Student: How can a nanobody grip a surface where arginines and aspartates sit among nonpolar side chains, so that covering the greasy parts risks burying an unpaired charge? That is the problem at this site on a thioredoxin-like fold domain-containing protein from Alphaproteobacteria.

The target is: MRAIRLLAVLAIASTSLAAAPAPKKAATRAAAPANWNALVARTPSGTHLLGNPNAKVRLGEYVSYTCSHCAEFHIASEAALRLKYVQSGAVSVEINHVLRDPVDATIAQLVNCGPPSKFLINHSMFLRSQSKWIQGIARSTPAQRNRWYTGDRAMRMRAVASDFHFYDMMATRGYDRMTLDKCISDNALAERLAAISAASDKLGVDHTPSFTLNGQLLVGTNGWDLLEPQIAARL

The starting nanobody is: QLQLVESGGGLVQAGGSMRLSCAASRNPHFYPIGWHRQAPGKQRELVAKIWLGITDYADSVKGRFTISRDNTKNTVYLQMNSLKVEDTAVYYCAAWLGADMSIYWGQGTQVTVSS

A model of the two together, with the target as the first chain:
């Protein structure tokens, strides 16, 4: 979807041209392409695609929320990737979850709560604040860890969300507890996330972050400094 | 798919030692992995688990059993010392994966401690 439409507007009447400015349209040159940084779509498999769906270079990111190198990559890359590459429509970014532990799985469930347009800001919040919430792992008690691994999935995820104060974090994004517990209870979402993570295994992803360009897994590329030249080379 | 293959079980006298190995088809650094056991007529119980350098042990094995891993060999070990007859069980390697934390089980290895 792109260029916005026409306006069958009540231009009528409007002999009020007497003092008027231009009609209601973008008063600049012809309508520019959509702002590709504002476009986030949920794909049929449940991943999220940022930017131009017809971009020449399609970057796949394979990330885990509990991985320190994934947080470092996100912080190092986000501004450049969005402003230099995605905004122009030259590059799209697809986010693939690699779910490795109960905390990772819980965050993935929470960041997928709500419409696709909320995904990226939820996703970024957890990666940018990793150094703070990750301390809950090192400070955890055996009783807390037992709750993260026993019981049904929704019980485990609610225990994680409570113990790490993720309900408070998500409240800053406008979610109430009832909405978050509904997302946690969503088995279809959990199944899609498990399938996304399993697909990374079949592709051969064995570390995070990992990357594909146009479907091809990059060997030995584990950070922005090694990734950016390879993106640029394909433009 | 993740595959887990245990080895190292067998017969041992009480007071002895034994080391179990679990070969994982994927690097065990990136997911929680450990050991459960099931004695005859009993429910399967957690023995030891390792995740991000944190280890958890059942009270009945603390001080006697040690879990460790070698990520270069994709292998997790259970060192069992001062074995007791009540440690007799089938020992299973287990890992937790995916959004639902599905448990992947190995086929199990028998450990029999004779008096």

Tutor: All structures and affinity outcomes here come from computed interfaces, with no experiment behind them. Numbering runs sequentially along each chain, without an antibody scheme.

Student: With the starting nanobody as the template, what do F30D in CDR1 and D100Y in CDR3 do?

Tutor: They are expected to reduce affinity. Binder D30 gains a salt bridge to target R100 but gives up the ring's contacts with R100 and H207. Binder Y100 keeps the backbone hydrogen bond to target R156 and reaches R153, A190, E191 and A194. Losing the CDR1 ring may outweigh those gains.

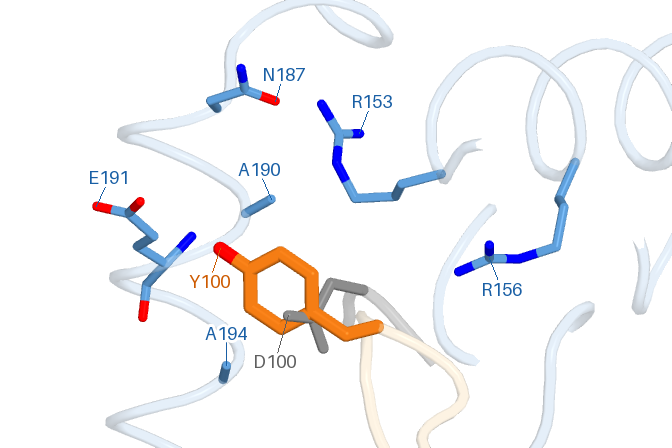
D100Y is shown near target R153, R156 and E191, with the old side chain gray, the new one orange and target residues blue. Here and below, any dashes link polar atoms that lie close in one sampled model; only those that persist from model to model count as bonds in the text.

Student: What about I54F in CDR2 with A99W in CDR3?

Tutor: A large reduction in affinity is expected. In the template, I54 lies against target I137 and R145, and A99 against target A194. The variant has no reliable pose, so crowding by the bigger rings is only a guess.

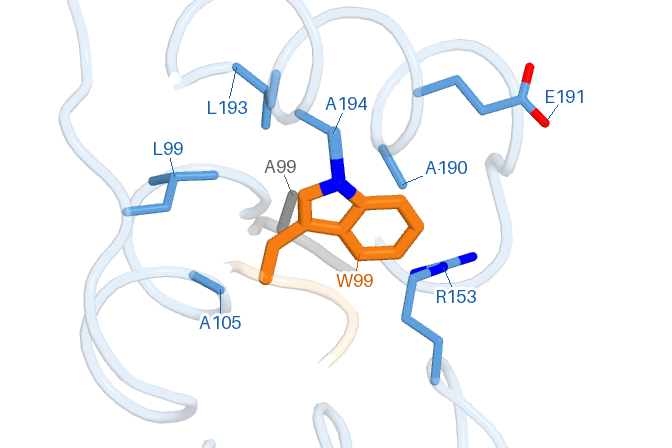
A99W is shown with target L99, A105, L193 and A194.

Student: And I54V with W96F in CDR3?

Tutor: This pair is expected to reduce affinity. The shorter V54 keeps target I137 but loses R145. Binder F96 retains target Y149 and adds D101 and P102, while binder M101 gains target M157 and a backbone hydrogen bond to R156. These mostly added contacts do not readily explain the decline.

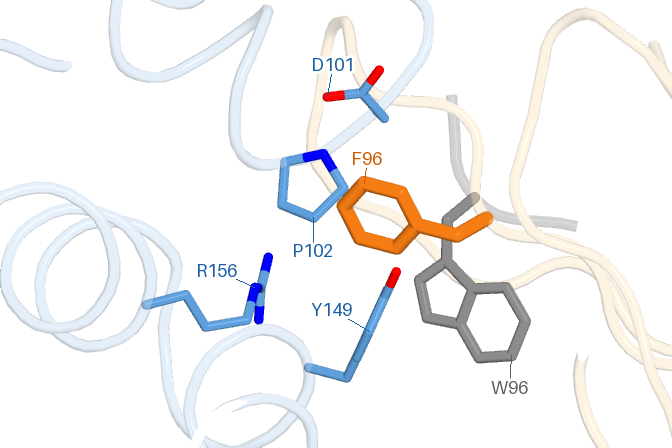
W96F appears beside target D101, P102, Y149 and R156.

Student: Suppose A99V joins I54V and W96F?

Tutor: Expected affinity falls far below the template's, and no dependable pose emerges. Only A99V separates this round from the previous one, suggesting that a branched side chain fits poorly where alanine meets target A194, at least in this background.

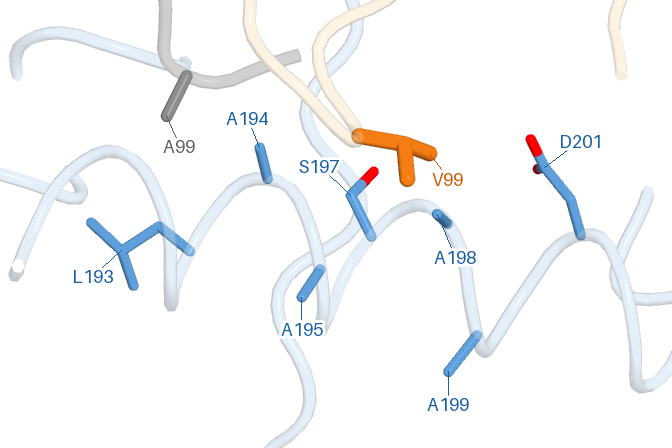
A99V is laid onto the earlier design's pose, near target A194, S197 and A198.

Student: What happens with I33L in CDR1 and D100Y?

Tutor: Predicted affinity is essentially unchanged, so the template stays. Neither residue at binder position 33 steadily touches the target. Y100 preserves the backbone bond to target R156 and adds A190 and E191. Tyrosine seems tolerated, which points toward F30D as the first round's liability.

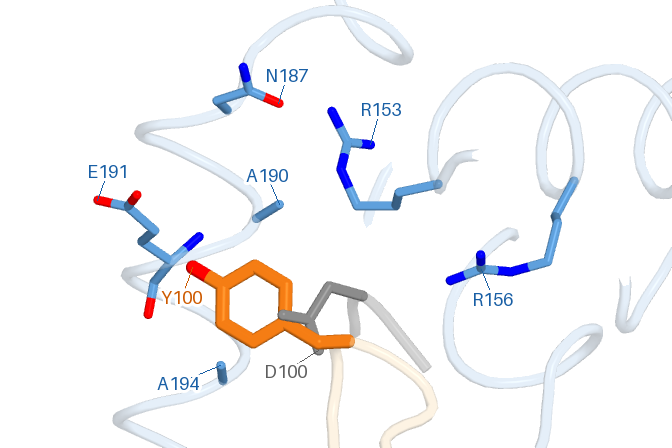
D100Y is drawn with target R156, A190 and E191.

Student: How about Y31V in CDR1 and G98A in CDR3?

Tutor: Together they are expected to reduce affinity. Binder position 31 only grazes target R100 either way. Where G98 brushes target L99, alanine meets L99, R100 and D101. Binder W96 and M101 also gain contacts, but F30 loses target H207. The loop may need glycine's flexibility, though neither edit is isolated.

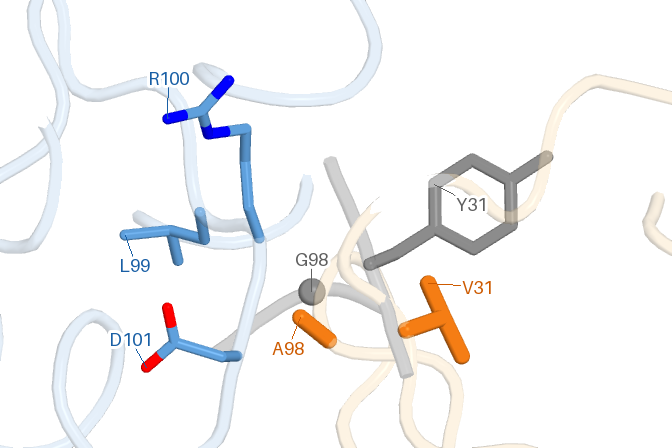
G98A and Y31V are shown with target L99, R100 and D101.

Student: What comes of F30S, I54V and D100K?

Tutor: Reduced affinity is the prediction. Binder S30 keeps target R100 but loses H207, while V54 holds both of isoleucine's partners. K100 retains the backbone bond and forms a salt bridge with target E191. That new charge pair apparently cannot offset the smaller side chains elsewhere.

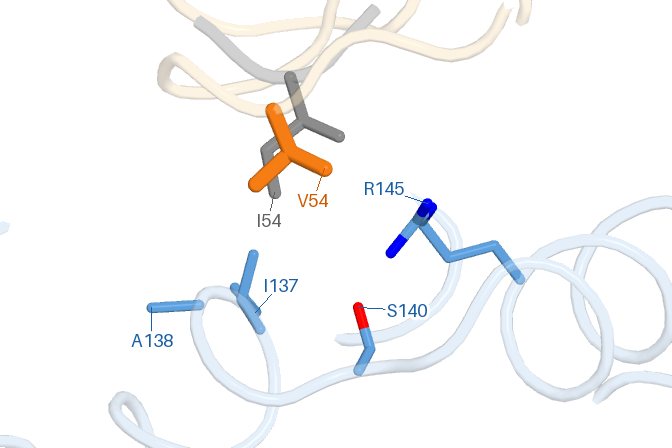
I54V appears near target I137 and R145.

Student: And P32Y in CDR1 with I54E?

Tutor: They are expected to reduce affinity sharply. The template's P32 rests against target D101 and Y149, but the variant cannot be placed with confidence. Replacing a compact, rigid proline could disturb the loop, and glutamate may suit target I137 poorly despite the nearby R145.

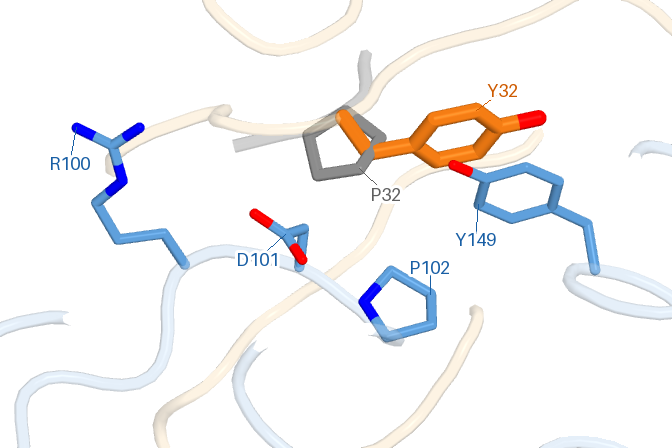
P32Y is shown among target R100, D101, P102 and Y149.

Student: What if those positions take P32R and I54Q?

Tutor: Again, expected affinity drops steeply, with no trustworthy pose to inspect. Both rounds remove the proline and put a polar group where isoleucine meets target I137, so either change could be responsible.

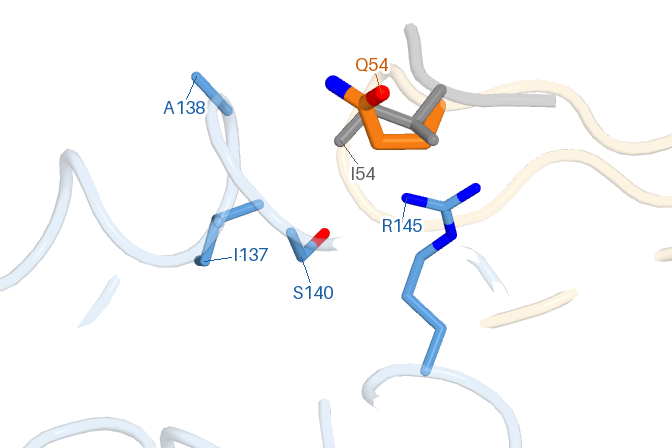
I54Q is drawn beside target I137, A138, S140 and R145.

Student: How do R26K in CDR1, W51Y in CDR2 and D100G fare?

Tutor: The trio is expected to reduce affinity. K26 preserves the salt bridge to target D201, and G100 the backbone bond to target R156. Y51 hydrogen-bonds to target D101 but loses tryptophan's contacts with target V103 and W148, while binder F30 loses target H207. The lost nonpolar contact may cost more than the hydrogen bond returns.

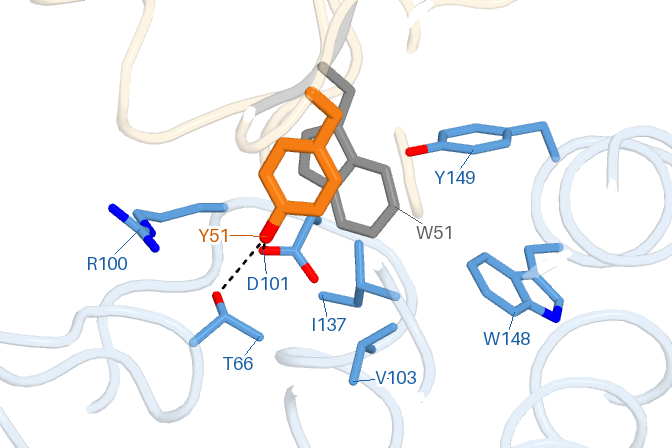
W51Y appears with target D101, V103, I137 and W148.

Student: What about I54F, A99M and D100E?

Tutor: The models point to reduced affinity. M99 extends beyond target A194 to L99, A105, M157, A190 and L193, and E100 adds a salt bridge to target R153. F54, however, loses target I137. That loss may matter, but the contacts alone do not settle it.

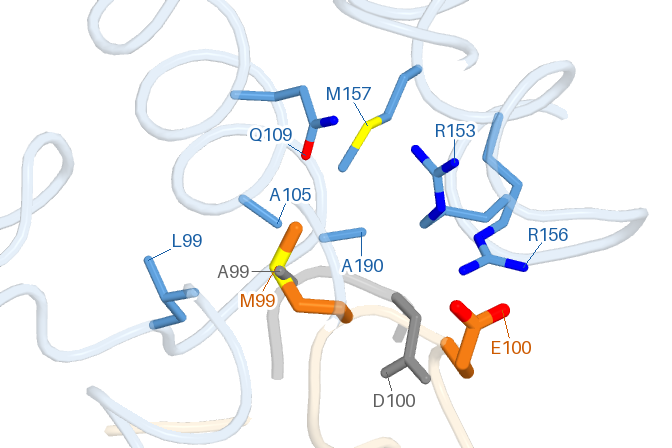
A99M and D100E are shown near target L99, R153, R156 and M157.

Student: And W51F with D100T and I103V in CDR3?

Tutor: These are expected to enhance affinity greatly, and all three enter the template. F51 keeps target D101, V103 and W148 while releasing I137. T100 gives up the backbone bond to target R156 and only skims A194; binder position 103 has no steady contact before or after. Elsewhere, binder F30 gains target V98 and T208, and L52 gains target T66, though binder A99 and M101 shed contacts. A smaller ring without a hydroxyl may let the loops settle better, but no edit can take sole credit.

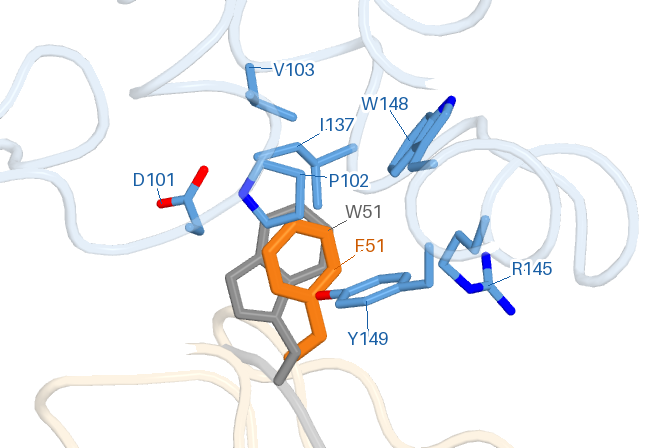
W51F is drawn among target D101, V103, I137 and W148.

Student: On this template, what do Y31L and W96L do?

Tutor: They are expected to reduce affinity severely. Binder position 31 still just brushes target R100. W96 now spans target R100, D101, P102, A105 and Y149, whereas leucine reaches only P102 and Y149. The pose shifts, and binder F30 loses target V98, D206 and H207. The broad indole plausibly anchors the arrangement.

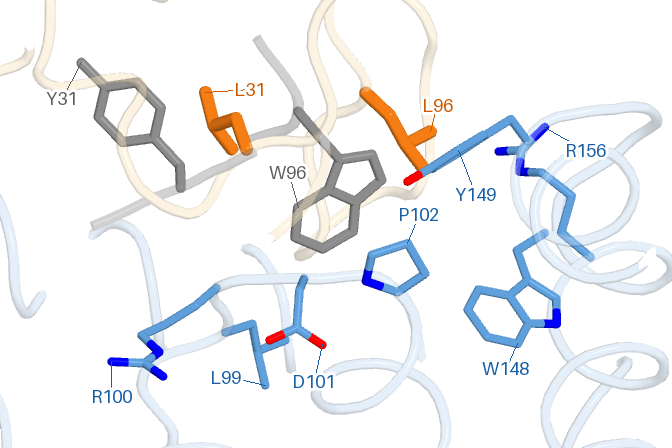
W96L and Y31L appear with target R100, D101, P102 and Y149.

Student: What follows from L52M in CDR2 and L97N in CDR3?

Tutor: Enhanced affinity is expected, and both edits join the template. M52 keeps target I137 and trades T66 for I134, a nonpolar partner suited to flexible methionine. Binder position 97 makes no lasting contact either way, so asparagine may simply suit an exposed spot. Binder F30 loses target V98, D206 and H207 here too, so those contacts seem dispensable.

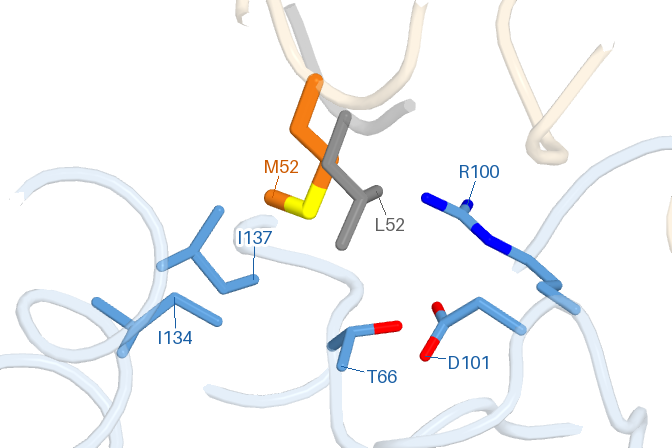
L52M is shown near target T66, I134 and I137.

Student: Which design comes out best overall?

Tutor: The one carrying W51F, L52M, L97N, D100T and I103V. Its modelled interface is confident, and its expected affinity is far above the starting design's.

Its sequence is: QLQLVESGGGLVQAGGSMRLSCAASRNPHFYPIGWHRQAPGKQRELVAKIFMGITDYADSVKGRFTISRDNTKNTVYLQMNSLKVEDTAVYYCAAWNGATMSVYWGQGTQVTVSS

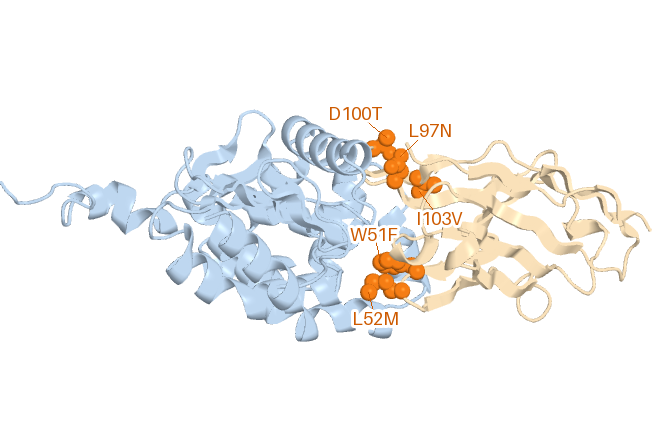
The whole final complex shows the target in pale blue, the binder in pale orange and the side chains that differ from the start as orange spheres.

Student: So what does this target want from a binder?

Tutor: The predictions favor well-fitted nonpolar side chains backed by salt bridges, from binder R26 to target D201 and from binder D56 to target R145. In CDR1, they favor aromatic F30 against target R100 and compact P32 against target D101 and Y149. In CDR2, they favor hydrophobic F51, M52 and I54 along target I134, I137 and R145, with binder K49 against target Y149. In CDR3, they favor a broad W96, a small A99, and M101 reaching target L99, A105, M157 and L193 while its backbone bonds to R156.

Variants that replace binder F30, P32 or I54, shrink W96, or enlarge G98 or A99 all have lower predicted affinity, although those edits always come in combination. Extra contacts or new salt bridges are no guarantee of a better prediction.